# Fitting an antibody to the strands and loops of a DUF4160 protein

The target, a DUF4160 domain-containing protein from Desulfovibrionaceae, posed a mixed chemical problem. Its site placed charged and aromatic side chains beside glycine-rich loops, so an antibody Fv had to accommodate charge, nonpolar surface and exposed backbone at once.

Target: MGTIKRFGKVRLAVFGGEHGRAHFHLAGPGFQCSLDLETLEMLASDAPPAVLRQVREWARANHDVIMAAWEEWNE

Starting Fv: VH: EVQLVESGGGLVQPGKSLKLSCEASGFTFSIYDMHWVRQAPGRGLESVAYISSDGSTTKYADAVKGRFTVSRDNAKNLLFLQMNILKSEDTAMYYCARYFDTLDYWGQGTMVTVSS VL: DIQMTQSPSSLPASLGDRVTINCQASQDISDGLNWYQQKPGKAPKLLIYYADLLQDGVPSRFSGSGSGRDSSFTISSLESEDIGSYYCQQHYTLPVTFGPGTKLEIK

Predicted starting complex, target first:
């Protein structure tokens, strides 16, 4: 699936072959992290707070899009 | 500072076993996935084993499935590669590398030579 | 598993040249692609992630582009310290896989 949404240079992505809790990846200049798909809590690493606010707003409104991508590539 | 130090390489005969270790420091080991990446002399890079941060998921290159087992001890900041039934084509420098979308920090490598 | 190829396998170039290395995947990998530099006797060093994002501390003469199956890596003006091997690597799906490498040499 790869990158499913861009916020400028920031990418929201879902990758394949992963297992465990449903999650997605964020990457941009100087950072990479992952968030839990259900709670939107940071699972690993760090990101700028303004990016997290923007991403979480979009992810809440588009939860089904992200979940469908995760299920297609990871079960 | 992030450091990864591999050990346990050496000369072994075909069919024998060897266990590699990687000691991590300078970062929170338990939140990073890890890879073992090898490089045969004069050749390219190959990820042979992957393990998730909590150890629950592992993946292997086809060439090593059933022979190699990756594991980790998060309390001791250690990553391991158990290599069984070694073959001459397993001769390579073996690196541990931490993974989060990228392999951003690598150890110096430990050399494994499989020869009769 | 996703198979990666690179071209060229060996690249002689002169100081100051613009150098481009290509990478192809056996399937669409979106921008899930990284580039590494390896100097002789050393571990690889990450240069580019997500196809076009520059790792901190990497000179701006390095860049990447591409999406889908085809990606490229460019050095805008070759310097002597850029000698080494360059690898692409997909992280679109586990297990990650590398291209076979491109050996960059000064002629």
């Amino acid at each position: 699936m790869g990158t499913i949404k861009r916020f400028g240079k920031v990418r929201l992505a879902v990758f394949g072959g992963e297992h465990g809790r449903a999650h997605f990846h964020l990457a941009g200049p100087g950072f990479q992290c992952s968030l839990d798909l259900e709670t939107l809590e940071m699972l690993a690493s760090d990101a700028p707070p303004a990016v997290l606010r923007q991403v979480r707003e979009w992810a809440r409104a588009n939860h089904d899009v992200i979940m469908a991508a995760w299920e297609e590539w990871n079960e | 500072e992030v450091q990864l130090v591999e050990s346990g390489g050496g000369l072994v005969q075909p069919g024998k076993s060897l266990k590699l270790s990687c000691e991590a420091s300078g970062f929170t080991f338990s939140i990073y996935d890890m890879h073992w990446v090898r490089q045969a002399p004069g050749r390219g890079l190959e990820s042979v084993a992957y393990i998730s941060s909590d150890g629950s998921t592992t993946k292997y290159a086809d060439a090593v499935k059933g022979r190699f087992t990756v594991s980790r001890d998060n309390a001791k900041n250690l990553l391991f590669l158990q290599m069984n039934i070694l073959k001459s084509e397993d001769t390579a420098m073996y690196y541990c590398a931490r993974y989060f979308d990228t392999l951003d920090y690598w150890g110096q490598g430990t050399m494994v030579t499989v020869s009769s | 598993d996703i198979q990666m190829t690179q071209s060229p396998s060996s690249l002689p170039a002169s100081l100051g040249d613009r150098v481009t290395i290509n990478c192809q995947a056996s399937q669409d990998i979106s921008d899930g692609l990284n580039w590494y530099q390896q100097k002789p006797g050393k571990a690889p060093k990450l240069l580019i992630y997500y196809a076009d994002l520059l790792q901190d501390g990497v000179p701006s003469r390095f860049s990447g582009s591409g999406s889908g199956r085809d990606s490229s890596f460019t050095i805008s003006s070759l310097e002597s310290e850029d000698i080494g091997s360059y690898y692409c690597q997909q992280h679109y799906t586990l297990p990650v896989t590398f291209g076979p490498g491109t050996k960059l040499e000064i002629k």

All structures and outcomes came from computational prediction, not from measurement. Numbering runs sequentially along each chain. Binder residues are labelled VH or VL, and unlabelled residues belong to the target. Each mutant was built on, and compared with, the best design so far, called the incumbent.

## 1. VH I31S/Y32F and VL H91F

VH Ile31 grazed Ala44 and Ser45, VH Tyr32 had no lasting contact, and VL His91 rested on Phe15. With these substitutions, predicted affinity stayed about level, and the starting design remained the incumbent.

Neither new VH residue engaged the target, while VL Phe91 still met Phe15, suggesting that either ring could serve. Elsewhere, VL Tyr92 reached Phe15, but VH Lys59 lost its hydrogen bond to the Gly17 backbone and VH Phe100 left Ser45.

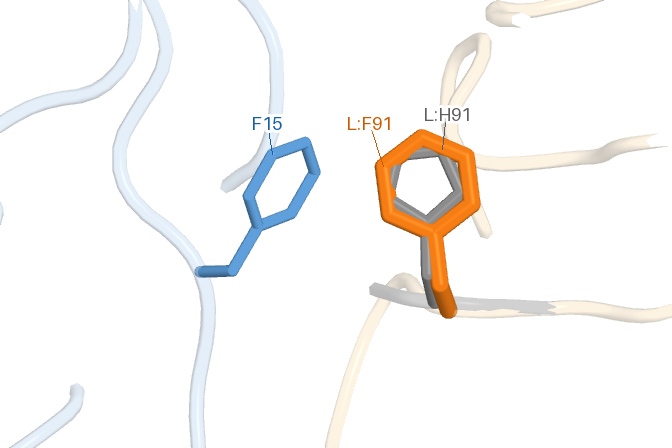
VL H91F beside Phe15, with the old side chain gray, the new one orange and target residues blue. Here and below, any dashes link polar atoms that lie close in one sampled model; a bond that most other predictions lack is treated as absent in the text.

## 2. VH T57R and VL Y50L/Y92R

VH Thr57 touched His19, and VL Tyr50 lay against Arg11, Phe15 and Ala27. VL Tyr92 covered Met1, Gly2 and Trp73 and hydrogen-bonded to the Met1 and Gly16 backbones. The mutant was predicted to grip far worse.

No reliable pose emerged. Losing two well-packed rings while adding positive charge against an arginine-bearing site was a plausible cause.

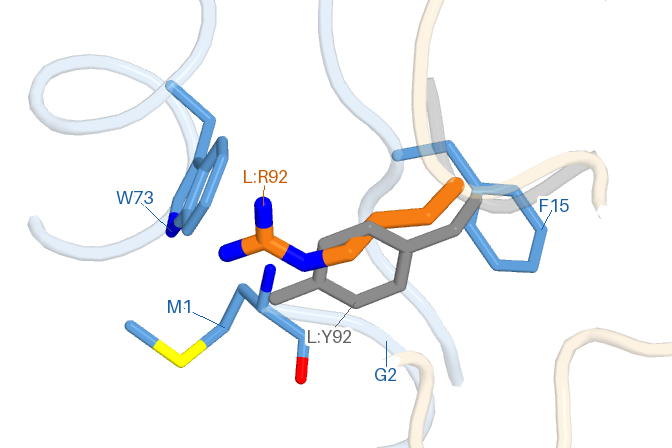
VL Y92R, overlaid on the incumbent's pose, near Met1, Gly2, Phe15 and Trp73.

## 3. VL S30Q/H91Y/T93Q

VL Ser30 brushed Met1, Gly2 and Thr3, VL His91 met Phe15, and VL Thr93 hydrogen-bonded to the Gly16 and Gly17 backbones. Against the incumbent, these substitutions were predicted to leave a much poorer binder.

Its placement was uncertain. All three side chains grew, perhaps crowding a close approach to the target's backbone.

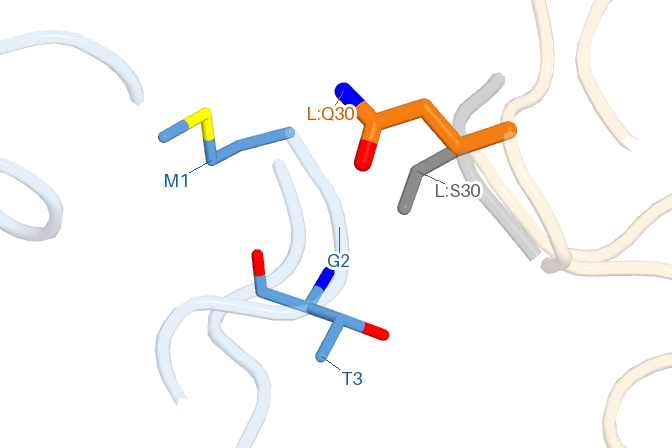
VL S30Q near Met1, Gly2 and Thr3.

## 4. VL Q27E/L53E/Y92W

VL Gln27 had no stable partner, VL Leu53 nestled against Arg11, Gly28 and Pro29, and VL Tyr92 covered Met1, Gly2 and Trp73. Under these substitutions, modelled binding was far worse.

The pose was unresolved. Glutamate might have complemented Arg11, but sacrificed nonpolar packing, and tryptophan may have been too large.

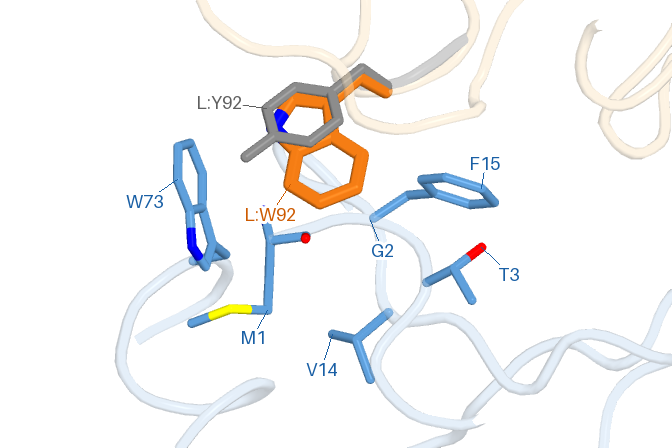
VL Y92W, overlaid on the incumbent's pose, near Met1, Phe15 and Trp73.

## 5. VL D31L/Y92W

VL Asp31 formed salt bridges with Arg6 and Arg11 and a hydrogen bond to Thr3, while VL Tyr92 lay over the target's N-terminus. This mutant was expected to associate far less readily.

No trustworthy complex resulted. Leucine could replace none of the aspartate's polar bonds, although the recurring tryptophan was equally suspect.

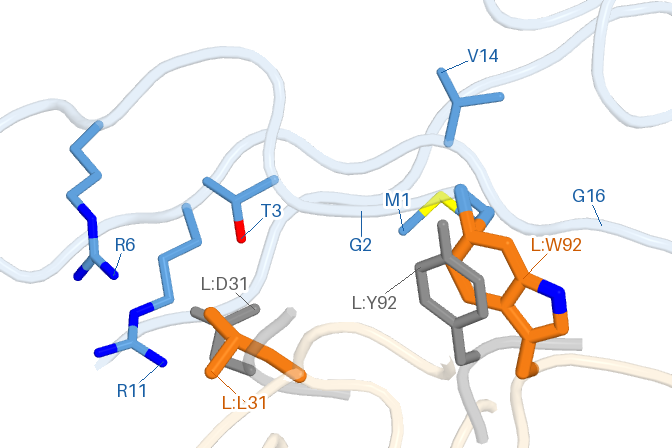
VL D31L/Y92W near Met1, Thr3, Arg6 and Arg11.

## 6. VL D31M/L53W

VL Asp31 paired with Arg6 and Arg11, and VL Leu53 touched Arg11, Gly28 and Pro29. The prediction marked this pair as strongly affinity-reducing.

The binder found no convincing position. VL Tyr92 was intact this time, which implicated the lost charge, the added bulk, or both.

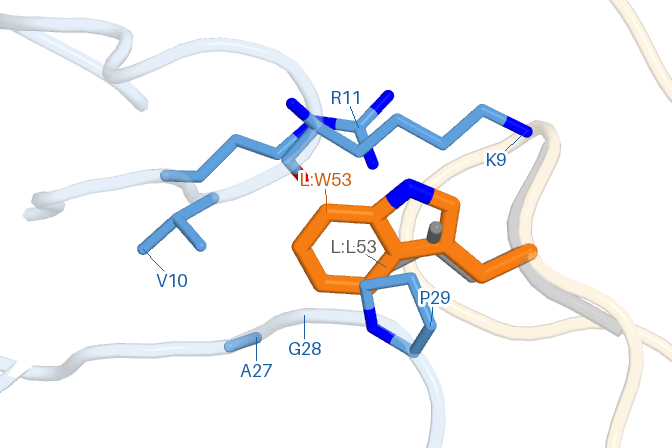
VL L53W, overlaid on the incumbent's pose, near Arg11, Gly28 and Pro29.

## 7. VL S30I/Y50V/Q55N

VL Ser30 skimmed the target's N-terminus, VL Tyr50 spanned Arg11, Phe15 and Ala27, and VL Gln55 just reached Gln32. With these substitutions, predicted affinity fell sharply.

The contacts could not be read reliably. Valine probably could not cover the tyrosine's patch, though its effect was not isolated.

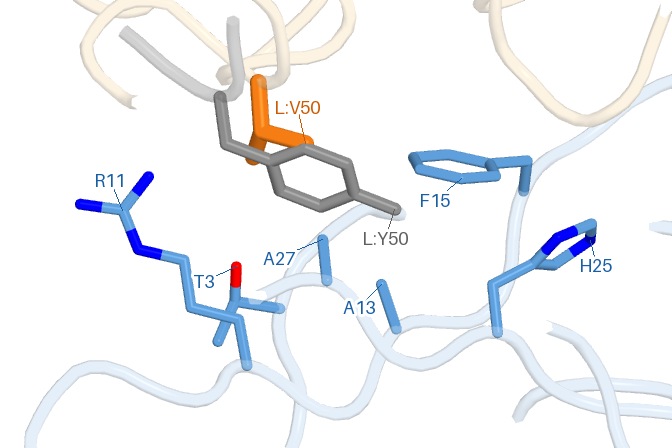
VL Y50V near Arg11, Phe15 and Ala27.

## 8. VL D31W/D52W/Y92W

VL Asp31 and VL Asp52 both formed salt bridges with Arg11, and VL Tyr92 contacted Met1, Gly2 and Trp73. The modelled grip was far weaker.

No dependable pose remained. Tryptophan can stack on arginine but cannot neutralize it, and three large rings may not have fitted.

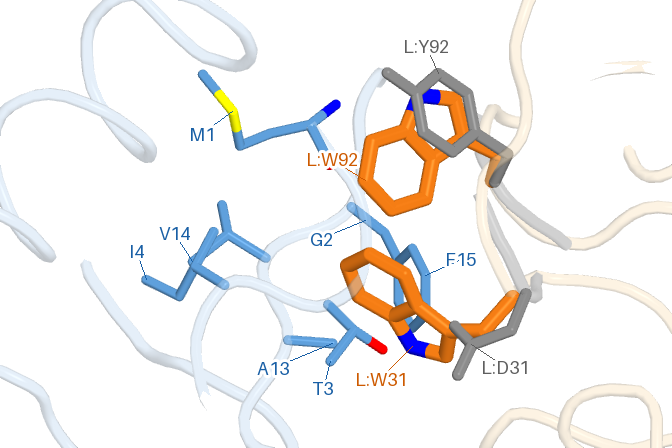
VL D31W/Y92W, overlaid on the incumbent's pose, near Met1, Thr3 and Phe15.

## 9. VL S30L/D31N

VL Ser30 lightly touched Met1, Gly2 and Thr3, next to VL Asp31 and its arginine partners. The pair was predicted to make a far poorer binder than the incumbent.

The arrangement was again uncertain. Asparagine kept aspartate's size without its charge, pointing to the salt bridges, but every mutant enlarging VL Ser30 had also fared badly.

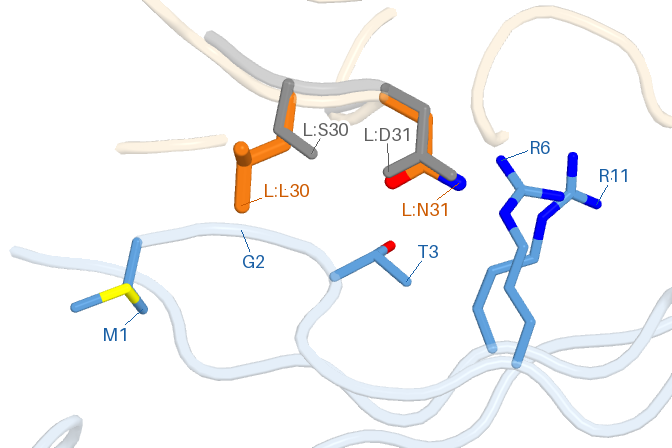
VL S30L/D31N, overlaid on the incumbent's pose, near Thr3, Arg6 and Arg11.

## 10. VL Q27W/S30L/Y50F

VL Gln27 lacked a regular contact, VL Ser30 grazed the target's N-terminus, and VL Tyr50 rested on Arg11, Phe15 and Ala27. Computed binding was much worse.

The complex was poorly defined. The tyrosine lost only its hydroxyl, so either that group mattered or the bulkier CDR-L1 interfered.

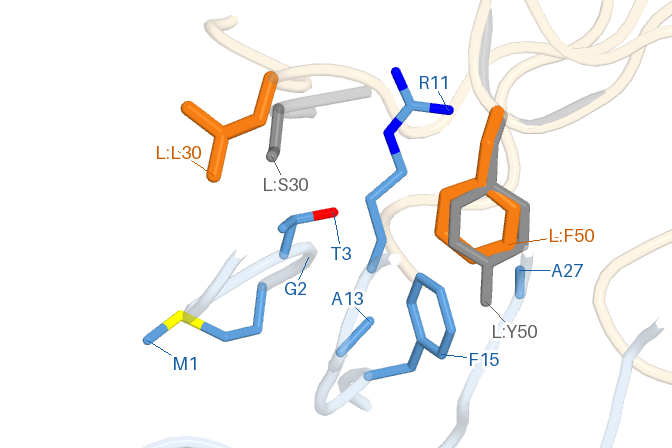
VL S30L/Y50F near Thr3, Arg11, Phe15 and Ala27.

## 11. VH F100L/D101G and VL H91F

VH Phe100 covered Gln32, Cys33, Ser34, Ala44 and Ser45. VH Asp101 hydrogen-bonded to His25, and VL His91 met Phe15. The mutant was predicted to associate more readily and became the incumbent.

VH Leu100 retained Gln32, Cys33 and Ala44, VH Gly101 merely brushed Phe15, and VL Phe91 stayed against Phe15. VH Thr102 gained a hydrogen bond to Gln32, and VH Ile31 settled on Ala44. However, VL Tyr92 lost its hydrogen bond to Met1, and VH Asp33 approached the like-charged Glu18.

A slimmer CDR-H3 may have seated better. H91F had also appeared in neutral mutant 1, hinting at the VH pair without isolating either substitution.

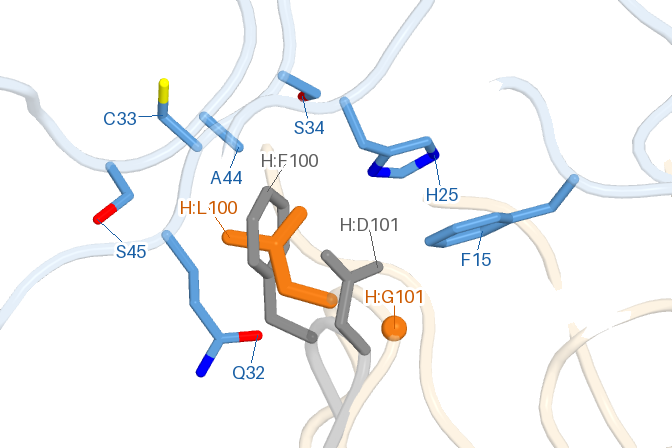
VH F100L/D101G near His25, Gln32, Cys33 and Ala44.

## 12. VH T102V and VL Y50M/D52S

VH Thr102 hydrogen-bonded to Gln32, while VL Tyr50 packed against Arg11 and VL Asp52 paired with its charge. The set was computed to be strongly affinity-reducing.

It yielded no credible pose. A hydroxyl, an aromatic ring and a carboxylate vanished together, and any could have mattered.

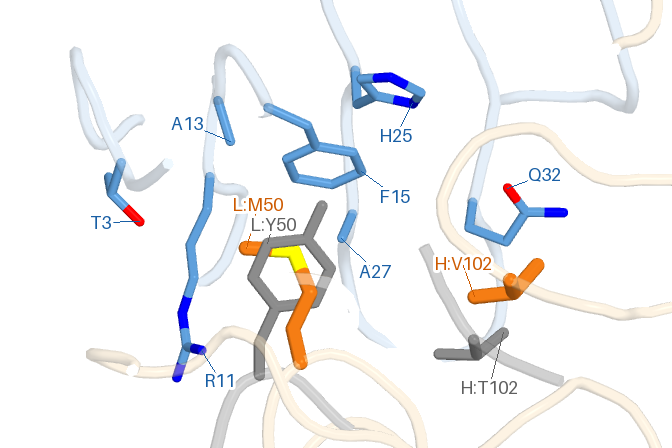
VH T102V and VL Y50M near Arg11, Phe15 and Gln32.

## 13. VH Y50H and VL D52Y

VH Tyr50 had no persistent contact, and VL Asp52 formed a salt bridge with Arg11. With these substitutions, predicted affinity decreased.

VH His50 remained unengaged, VL Tyr52 only grazed Arg11, and VL Leu53 lost that arginine too. The broken salt bridge was the likeliest cause, consistent with mutants 8 and 12.

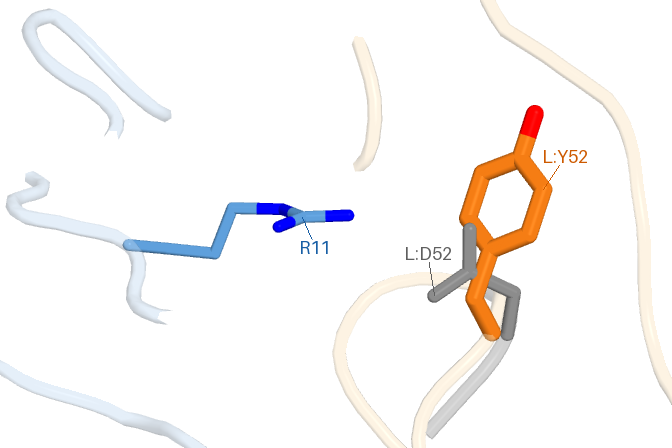
VL D52Y beside Arg11.

## 14. VH D33Y and VL Y50F

VH Asp33 sat near Glu18, and VL Tyr50 lay on Arg11, Phe15 and Ala27. The predicted grip was far worse.

VH Tyr33 removed the like-charge pairing but scarcely reached Glu18 and His23. VL Phe50 kept the tyrosine's partners and added Ala13, while VH Leu100 lost Cys33. These contacts did not explain so large a drop.

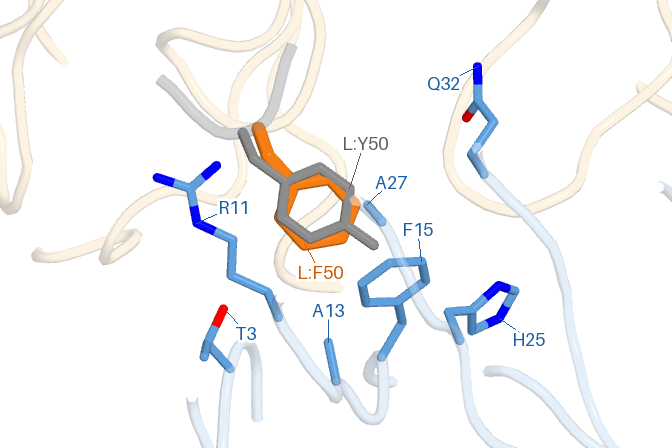
VL Y50F near Arg11, Ala13, Phe15 and Ala27.

## 15. VH I31S and VL Q55R

VH Ile31 rested on Ala44, and VL Gln55 now had no consistent contact. The pair was predicted to give a better binder, which became the incumbent.

VH Ser31 kept Ala44 and hydrogen-bonded to the Leu43 backbone, while VL Arg55 found no steady partner. The new bond plausibly helped, although I31S was not tested alone. The serine had made no such contact in mutant 1, so any benefit may have depended on the altered CDR-H3.

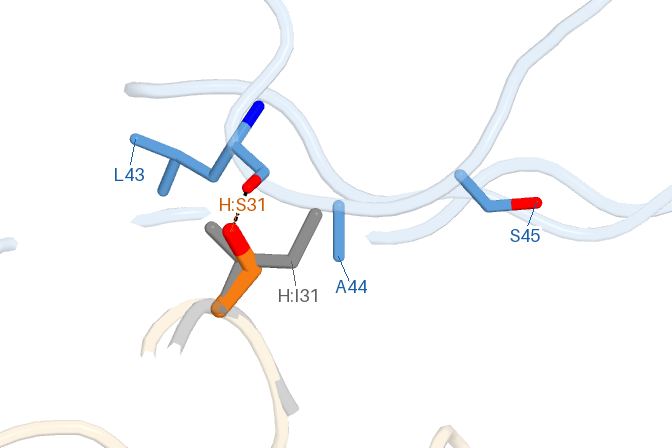
VH I31S near Leu43, Ala44 and Ser45.

## 16. VL Y49G/Y50H

VL Tyr49, a framework residue, touched Ala27 and Gln32 and hydrogen-bonded to the Gly28 and Gly30 backbones. VL Tyr50 spanned Arg11, Phe15 and Ala27. Modelled binding was far worse.

VL Gly49 lost contact, and VL His50 kept only Ala27. VL Phe91 reached Met1, but VL Tyr92 lost Gly2 and its Gly16 hydrogen bond, and VH Lys59 lost Gly17. Removing the adjacent tyrosines apparently unsettled the wider interface.

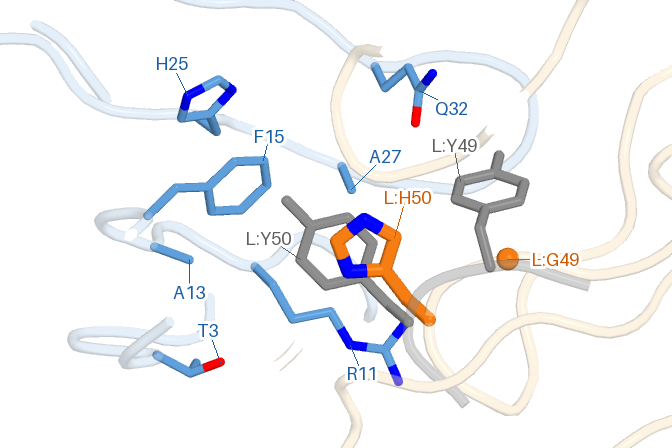
VL Y49G/Y50H near Arg11, Phe15, Ala27 and Gln32.

## What the predictions favored

The best design was mutant 15, carrying VH I31S/F100L/D101G and VL Q55R/H91F. It had a confidently modelled interface and was predicted to bind far better than the start.

Final Fv: VH: EVQLVESGGGLVQPGKSLKLSCEASGFTFSSYDMHWVRQAPGRGLESVAYISSDGSTTKYADAVKGRFTVSRDNAKNLLFLQMNILKSEDTAMYYCARYLGTLDYWGQGTMVTVSS VL: DIQMTQSPSSLPASLGDRVTINCQASQDISDGLNWYQQKPGKAPKLLIYYADLLRDGVPSRFSGSGSGRDSSFTISSLESEDIGSYYCQQFYTLPVTFGPGTKLEIK

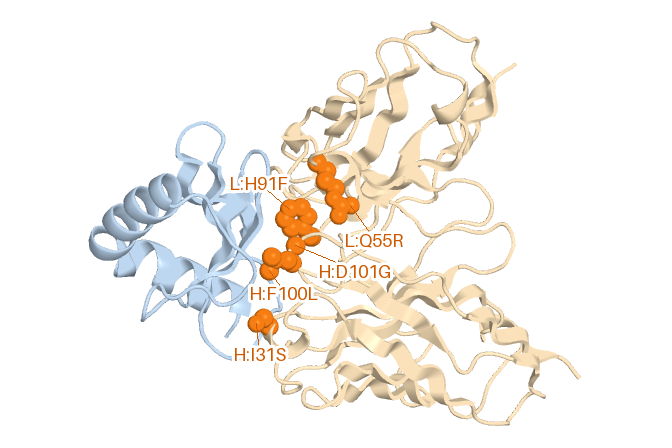
The final complex, with the target pale blue, the binder pale orange and side chains differing from the start as orange spheres.

The predictions favored carboxylates at VL 31 and 52 facing the target's arginines, and tyrosines at VL 49, 50 and 92. VL Leu53 supplied packing near Pro29, VL 91 accepted phenylalanine against Phe15, and VL Thr93 and VL Leu94 bonded to the Gly16 backbone. In VH, they favored compact residues: Ser31 by Leu43, Leu100 and Gly101 in CDR-H3, and Thr102 bonding to Gln32.

Because substitutions always came in groups, these preferences remained inferences. The changes to avoid were removing either VL carboxylate, replacing those tyrosines even with other aromatics, and enlarging VL Ser30.